# Nanobody design against a DUF1508 domain-containing protein

The target was a DUF1508 domain-containing protein from Candidatus Cloacimonadota.

Target sequence: MRIIEIERGIYINIDNVFKIELVRIEKSEKCYWKFYSADENNYAISKEFDDVSEAREWLSMQSMRAIFD

Starting nanobody, numbered sequentially along the chain: QVQLQESGGGLVQAGGSLRLSCAASGSIGRILTAGWYRQAPGKEREFVAGITENGSTYYADSVKGRFTISRDNAKNTVYLQMNSLKPEDTAVYYCAVLLETPVDGDGESFTLEYYWGQGTQVTVSS

Backbone model:
Amino acid sequence: MRIIEIERGIYINIDNVFKIELVRIEKSEKCYWKFYSADENNYAISKEFDDVSEAREWLSMQSMRAIFD
Amino acid sequence: QVQLQESGGGLVQAGGSLRLSCAASGSIGRILTAGWYRQAPGKEREFVAGITENGSTYYADSVKGRFTISRDNAKNTVYLQMNSLKPEDTAVYYCAVLLETPVDGDGESFTLEYYWGQGTQVTVSS
Repeated sequence: MRIIEIERGIYINIDNVFKIELVRIEKSEKCYWKFYSADENNYAISKEFDDVSEAREWLSMQSMRAIFD
Repeated sequence: QVQLQESGGGLVQAGGSLRLSCAASGSIGRILTAGWYRQAPGKEREFVAGITENGSTYYADSVKGRFTISRDNAKNTVYLQMNSLKPEDTAVYYCAVLLETPVDGDGESFTLEYYWGQGTQVTVSS
């Protein structure tokens, strides 16, 4: 079981994630992640990030923590 | 499908060096996150080193200054350079990687899969 905190106080089990999507916010460099279950209508969203680089490094770091635990 | 090829373990004298390699093959995915763990007989598995997508590194206190994790993205390979080895470094070393694989079409969606190596023995004699 690999748990990550996608937003303050909101946790998901990444083992149940079917796919992820990087969503860019219109007229902005900001973005966030969508984490989908096998049902594409069932997803969770992360906090916002200032840019794609921050979003990807955050995901890499969260994934590292999940491996260690 | 995806195979992790671990190599570089063996028997070495205290003060010596070894370089472990972990290559992910059989996939078009890329390594998002990777790390090394170790487990000595009768002990819990412990974190050794980790590396992020942008190359930030993290180490257990017991190996800082002696071990260096690195990655070669073109080869989908992660390395652990182990210098100044001590008998207490004796353990089975495991590579773990998280591969991201693009979902067709938009370049903004992908799957994530964790892979673990079978382990390679490192034995440091005094």

Every structure and binding outcome described here came from prediction, and nothing was measured.

## Aromatic side chains and the helical face

Round 1 combined Tyr58Gln in CDR2 with Phe110Gly in CDR3, and the modelled interaction got much weaker than in the starting design, which remained the reference. Tyr58 had rested against the target's Met64. Phe110 had hydrogen-bonded backbone to backbone with the target's Ile20, while its ring lay against Ile20, Trp33 and Leu59. The variant could not be placed reliably. Removing both rings probably cost hydrophobic contact, though their separate effects were unknown.

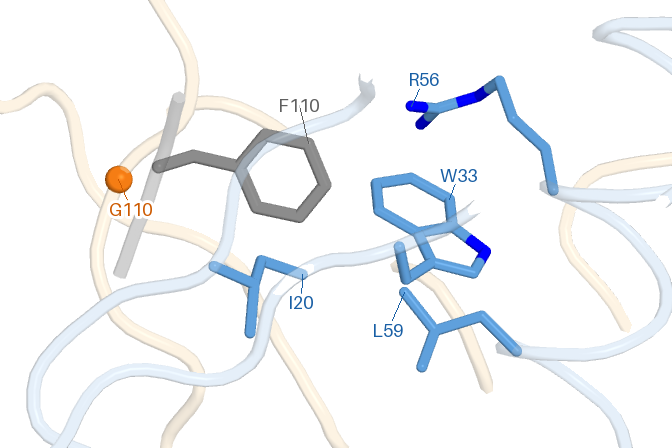
Phe110Gly, laid onto the earlier design's pose near target Ile20, Trp33 and Leu59, with the old side chain gray, the new residue orange and target residues blue. Each close-up shows one of several predicted models, with close polar atoms joined by dashes; some don't hold up in repeat predictions, and the text doesn't count them.

Round 2 tried Leu32Phe in CDR1, which was predicted to weaken binding and was dropped. Leucine had touched the target's helical Leu59 and Ser60 and made a backbone hydrogen bond to Ser60. Phenylalanine also reached target Arg56, but that bond disappeared and the pose shifted. The binder's Tyr37 left target Phe68 for Arg2, and its Thr52 stopped hydrogen-bonding to target Glu57. The ring may have been too bulky for the original seating.

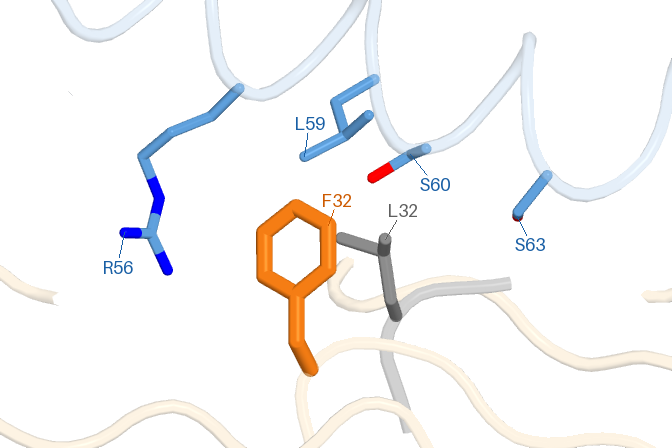
Leu32Phe beside target Arg56, Leu59, Ser60 and Ser63.

With Thr52Glu and Ser56Arg in CDR2, round 3 made the modelled interaction far weaker, and neither was kept. Both original residues had hydrogen-bonded to the target's Glu57, with Thr52 also touching Glu57 and Met61. No dependable pose emerged. Placing a glutamate next to Glu57 could have caused repulsion, but this round could not separate the substitutions.

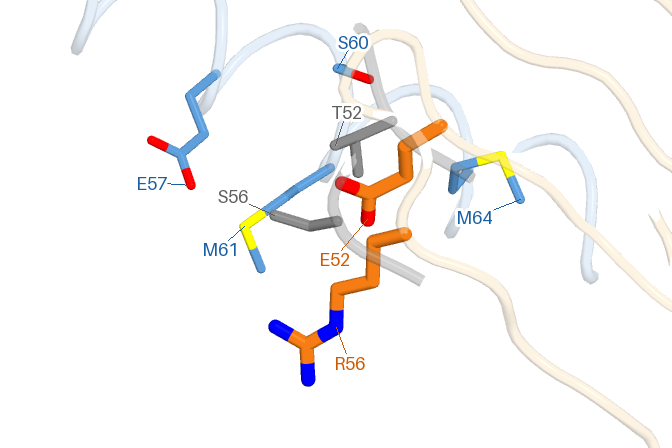
Thr52Glu and Ser56Arg with target Glu57, Ser60, Met61 and Met64.

## CDR2 and the strand edge

Round 4 paired Asn54Gly in CDR2 with Glu108Arg in CDR3. The pair was predicted to strengthen binding and became the reference. Gly54 kept the backbone hydrogen bond to target Glu57 while giving up asparagine's side-chain contacts. Position 108 stayed paired with the backbone of the target's strand residue Leu22, but exchanged a salt bridge with Arg24 for a salt bridge and close contact with Glu21. The binder's Thr33 also gained a hydrogen bond to target Ser63. Arginine plausibly suited the acidic strand position, although the gain belonged to the pair.

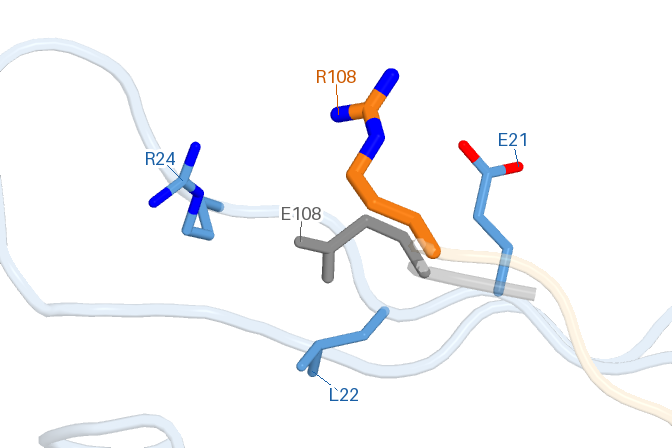
Glu108Arg alongside target Glu21, Leu22 and Arg24.

Tyr58Arg, in round 5, left the modelled interaction essentially unchanged and was not adopted. Like tyrosine, this CDR2 arginine lay against the target's Met64. It added a salt bridge with target Asp69 but also approached the positively charged Arg65, so attraction and repulsion may have cancelled.

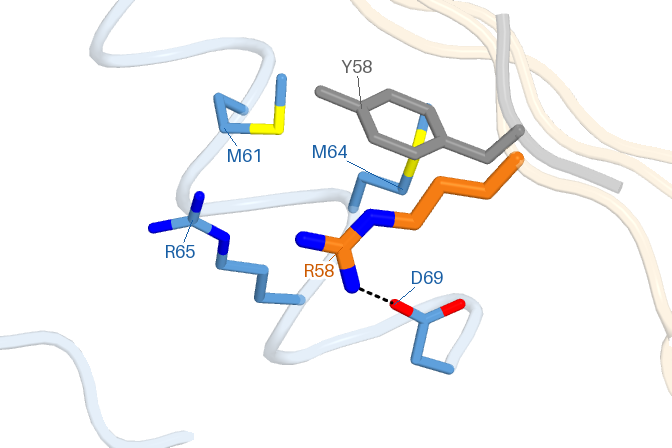
Tyr58Arg among target Met61, Met64, Arg65 and Asp69.

Round 6 introduced Gly54Lys in CDR2 and Ala96Ile in CDR3, with little change in predicted binding, so the reference stood. Lys54 preserved the backbone bond to target Glu57, leaned against Glu57 and Ser53, and hydrogen-bonded to Ser53. Ile96 touched target Ile67, whereas alanine had touched Phe68. Larger side chains seemed to fit at both positions without offering a net benefit.

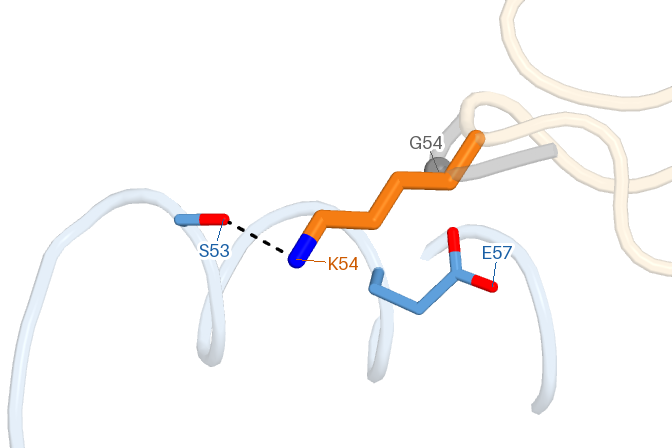
Gly54Lys next to target Ser53 and Glu57.

In round 7, Ser56Arg alone was predicted to strengthen binding, and it was carried into the reference. Serine had hydrogen-bonded to the target's Glu57, whereas arginine only grazed Glu57 and Met61, so local contacts did not explain the gain. A positive charge near Glu57 may have helped at longer range. Over in CDR3, the binder's Asp104 formed a salt bridge with target Lys19 while nearing the like-charged Glu40. The result also pointed to Thr52Glu as the likelier problem in round 3.

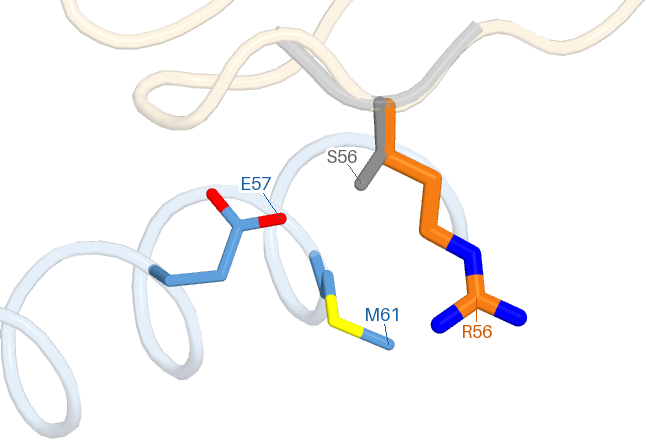
Ser56Arg near target Glu57 and Met61.

## The helix-facing threonines and their surroundings

Round 8 made Thr33Ala in CDR1 and Thr52Ser in CDR2; the modelled interaction got much weaker and both were discarded. Thr33 had hydrogen-bonded to the target's Ser60, at both backbone and side chain, and to Ser63, while touching Met64 and Phe68. Alanine retained only the Met64 contact. Ser52 still bonded to target Glu57 but no longer reached Met61. The missing hydroxyl at position 33 looked the more costly change, though it was not isolated here.

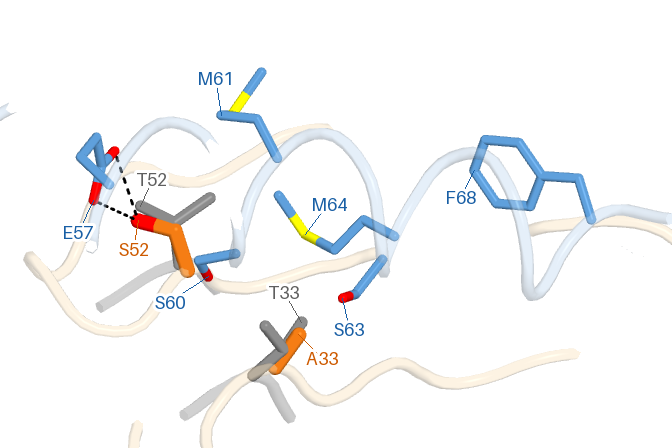
Thr33Ala and Thr52Ser facing target Glu57, Ser60, Met61, Ser63, Met64 and Phe68.

Val103Ile in CDR3, the substitution of round 9, was predicted to weaken binding and was set aside. Both side chains rested on the target's Lys19. Nearby, the binder's Asp104 lost its salt bridge to Lys19, and Arg108 fitted less closely against target Glu21. The extra carbon may have nudged the loop out of position.

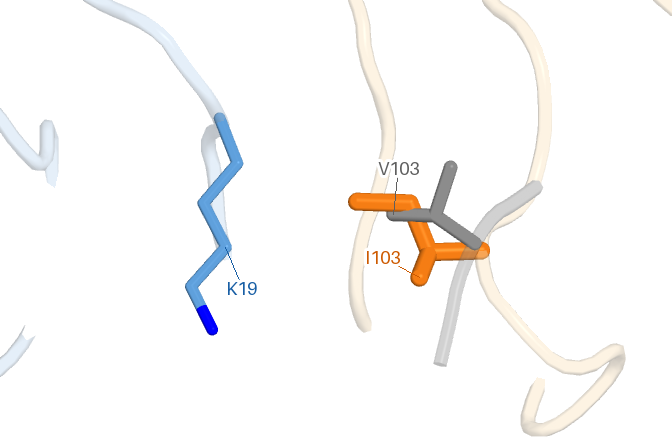
Val103Ile against target Lys19.

Round 10 returned to Tyr58Arg, now with Asp106Ser in CDR3, and the modelled interaction was weaker than the reference's. Arg58 again touched target Met64, bridged to Asp69 and sat near Arg65. Neither residue at position 106 made a lasting target contact, but the binder's Asp104 lost its bridge. Tyr58Arg had been neutral before the binder acquired Arg56, so either that new neighbour or Asp106Ser could have mattered. Neither substitution was retained.

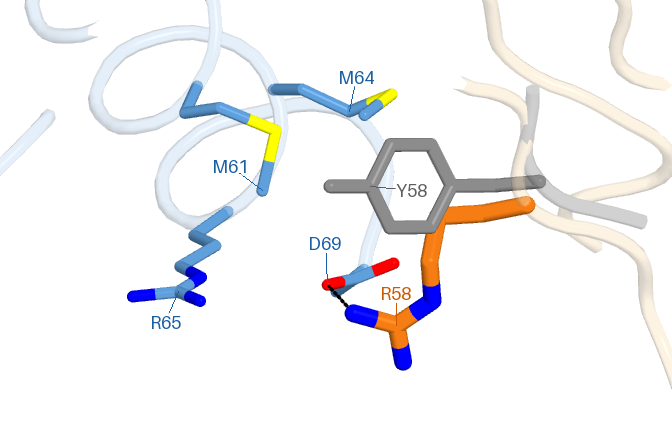
Tyr58Arg with target Met61, Met64, Arg65 and Asp69.

Arg30Ser in CDR1 and the reversion Arg108Glu were predicted to weaken binding in round 11, leaving the reference in place. Ser30 removed a like-charge approach to the target's Arg56 and made no stable contact of its own. Glu108 kept the backbone pairing with target Leu22 but traded Glu21 for Arg24. The binder also lost Thr33's hydrogen bond to target Ser63, along with the Asp104 bridge. Any relief from repulsion appeared too small to offset these changes.

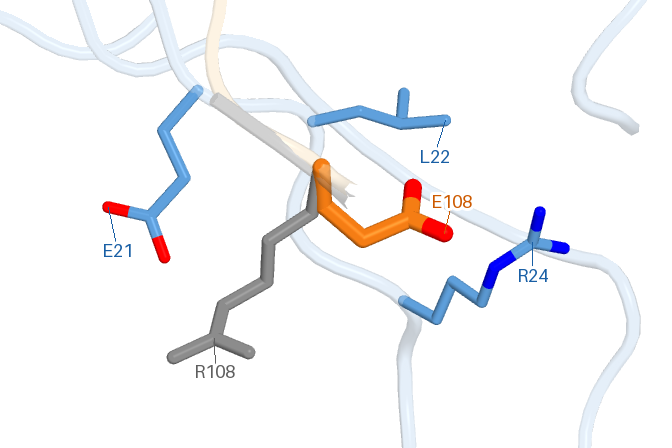
Arg108Glu beside target Glu21, Leu22 and Arg24.

Round 12 tested Thr33Val, which made the modelled interaction far weaker and was rejected. Valine has nearly threonine's shape, with a methyl group in place of the hydroxyl. It touched the target's Ser63 and Met64 but lost the hydrogen bonds to Ser60 and Ser63 and the contact with Phe68. This suggested that filling the space was not enough at such a polar spot on the helix.

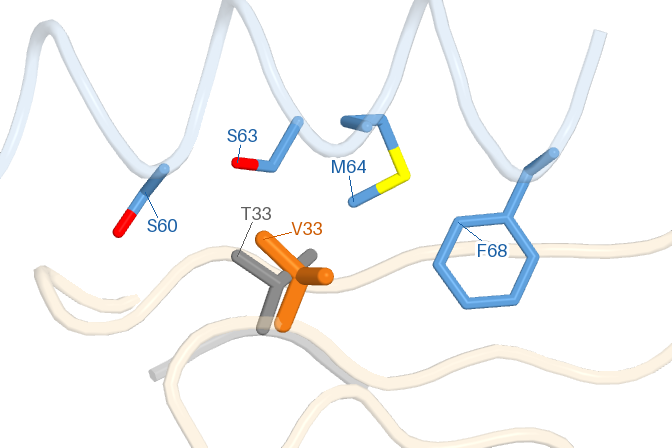
Thr33Val facing target Ser60, Ser63, Met64 and Phe68.

Thr33Ala by itself, in round 13, was predicted to weaken binding greatly and was not kept. Alanine touched only the target's Met64, leaving Ser60 and Ser63 without the threonine's hydrogen bonds. This substitution was therefore sufficient for a loss like that of round 8, and the cost of Thr52Ser remained unknown. Together, the alanine and valine variants implicated the hydroxyl.

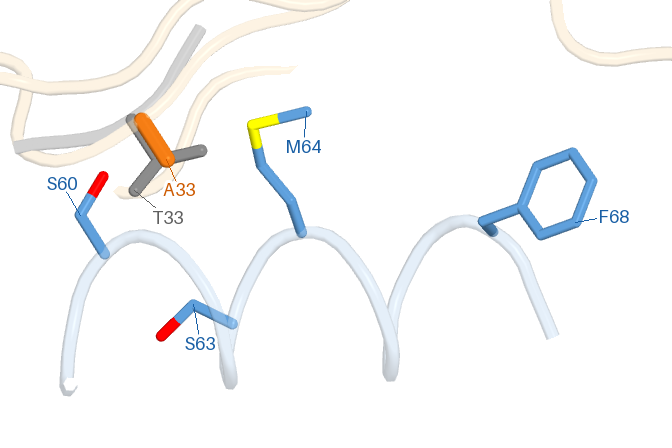
Thr33Ala near target Ser60, Ser63, Met64 and Phe68.

## Positions bordering the helix and strand contacts

In round 14, Ile51Leu in CDR2 and Ser109Asn in CDR3 gave a weaker modelled interaction, and the reference was unchanged. Position 51 only brushed the target's Met64 with either side chain, but the adjacent binder residue Thr52 lost contact with target Met61. Ser109 had touched target Lys19, whereas asparagine turned to Glu21, and the binder's Asp104 bridge was absent. Either loop could have been responsible.

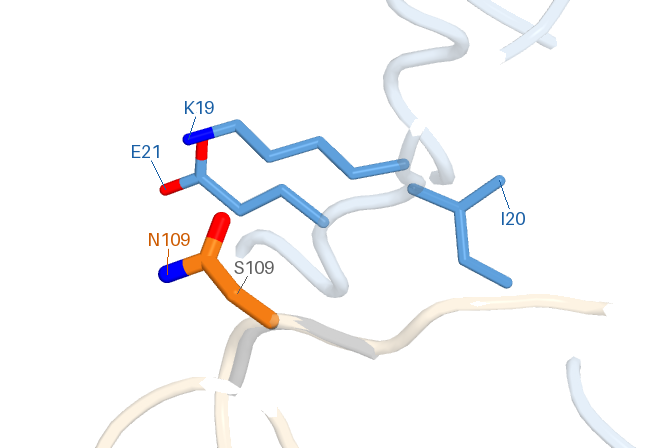
Ser109Asn along target Lys19, Ile20 and Glu21.

Round 15 introduced Gly35Lys at the end of CDR1, was predicted to weaken binding sharply, and went no further. Glycine had made only glancing contact with the target's Phe68. Lysine touched target Met64 and hydrogen-bonded to the backbone of Ser63, while the binder's Tyr114 lost contact with target Ile67. Burying a charge against this largely hydrophobic stretch of helix probably cost more than the new bond returned.

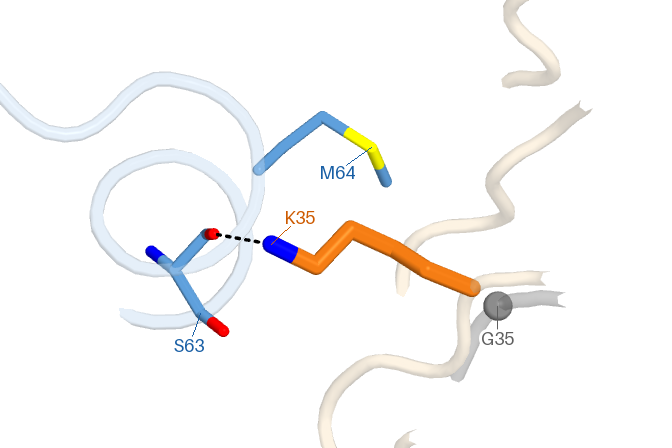
Gly35Lys against target Ser63 and Met64.

The modelled interaction got much weaker with round 16's Leu32Ile in CDR1 and Glu53Gly in CDR2, so both were dropped. Ile32 still touched target Leu59 and kept its backbone bond to Ser60, but no longer lay against that serine. Gly53 also kept a backbone bond to Ser60, while losing glutamate's salt bridge and close contact with the target's Arg56. Losing that charge partner was a plausible cause, although the altered shape at position 32 may have contributed.

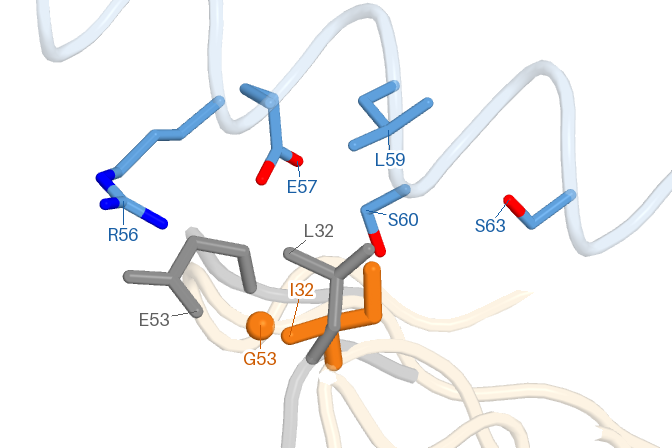
Leu32Ile and Glu53Gly with target Arg56, Glu57, Leu59, Ser60 and Ser63.

Round 17 combined Thr52Trp with Ser109Asn and was predicted to weaken binding severely; neither was adopted. Thr52 had bonded to target Glu57 and touched Met61, and Ser109 had touched target Lys19. The variant found no convincing position on the target. Because Asn109 had allowed a defined complex in round 14, the bulky tryptophan, which also lacked threonine's hydroxyl, was the likelier cause.

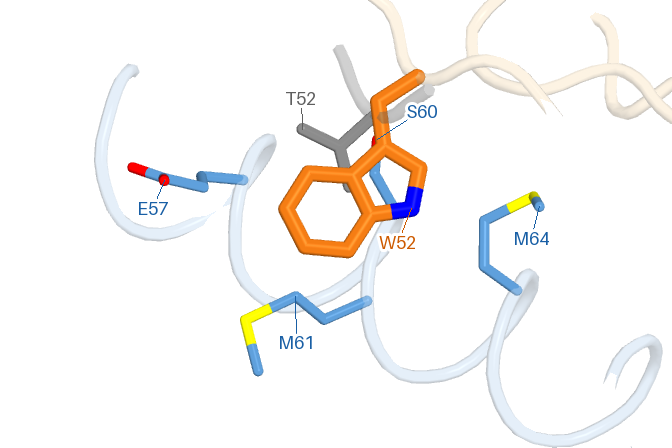
Thr52Trp near target Glu57, Ser60, Met61 and Met64.

Ala34Val in CDR1 and Gly50Leu in CDR2 made the modelled interaction much weaker in round 18, and the reference stayed. Ala34 had skimmed the target's Met64 and Phe68, and Gly50 had skimmed Met64. Valine made no persistent contact, while leucine pressed against Met64. The binder's Leu32, Thr52 and Glu53 lost close contact with target Ser60, Met61 and Arg56, respectively. The added bulk may have propped the loops away from the helix.

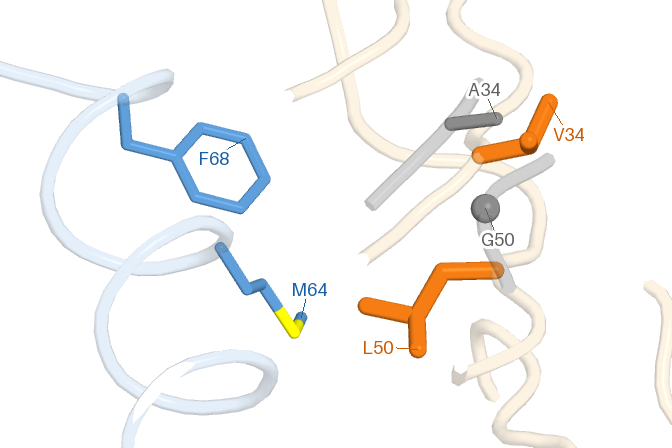
Gly50Leu and Ala34Val beside target Met64 and Phe68.

Round 19 made Arg108Glu alone, which was predicted to weaken binding and was not retained. Glutamate preserved the backbone pairing with target Leu22, touched that residue and bridged to Arg24. It gave up arginine's contacts with target Glu21, and the binder's Asp104 bridge disappeared. This isolated a preference for arginine, probably because it complemented Glu21, and supported a role for Glu108Arg in round 4's gain.

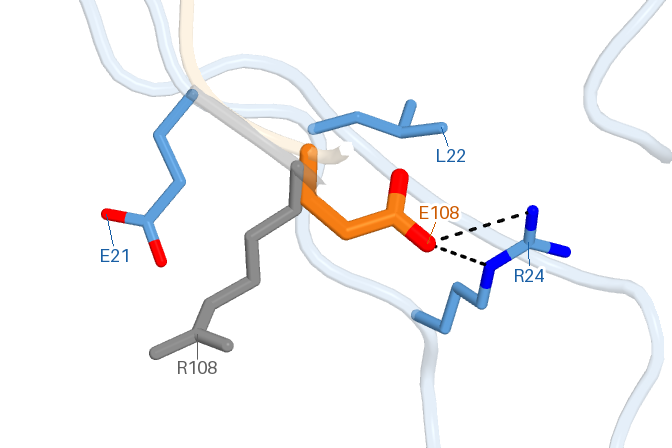
Arg108Glu with target Glu21, Leu22 and Arg24.

## The complex as a whole

The best design was the reference from round 7, carrying Asn54Gly, Ser56Arg and Glu108Arg. It was predicted to bind far more strongly than the starting nanobody, with moderate confidence in the modelled interface.

Final sequence: QVQLQESGGGLVQAGGSLRLSCAASGSIGRILTAGWYRQAPGKEREFVAGITEGGRTYYADSVKGRFTISRDNAKNTVYLQMNSLKPEDTAVYYCAVLLETPVDGDGRSFTLEYYWGQGTQVTVSS

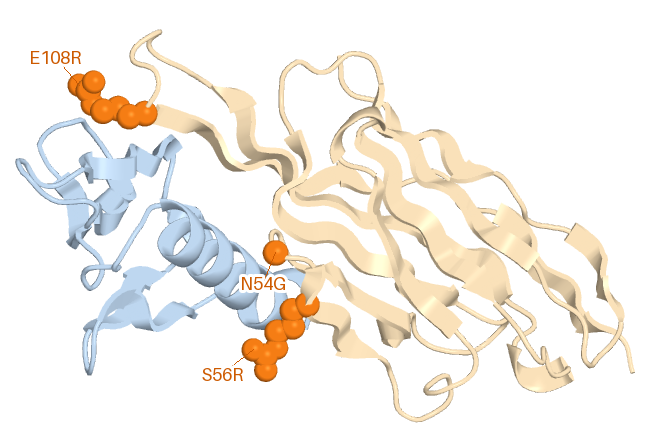
The whole final complex, with the target pale blue, the binder pale orange and side chains that differ from the start as orange spheres.

## What the target wants from a binder

On the target's helix, the predictions favored small polar side chains in a close fit. The clearest case was binder Thr33, whose hydroxyl served target Ser60 and Ser63 and which neither alanine nor valine could replace. Leucine was preferred to phenylalanine at binder position 32. Evidence from paired substitutions also supported keeping Thr52 against target Glu57 and Met61, and Glu53 opposite target Arg56. Arginine was favored at binder position 56, for uncertain reasons, while position 54 appeared permissive.

Along the target's strand, the favored designs paired the backbones of binder residues 108 and 110 with Leu22 and Ile20. The predictions preferred arginine at 108, facing target Glu21, and valine over isoleucine at 103, beside target Lys19. Binder Phe110 covered target Ile20, and Tyr58 covered Met64, though those rings were only removed together. The bridge from binder Asp104 to target Lys19 vanished in many weaker variants, even after distant substitutions, so its own contribution remained uncertain.

The predictions disfavored removing the hydroxyl at binder position 33, putting lysine at 35 or restoring glutamate at 108. Less directly, they argued against an acidic or very large residue at 52, and against enlarging 34 and 50 together. They favored leaving room for the target's Met64 and Phe68, with small binder residues that let the helix sit close.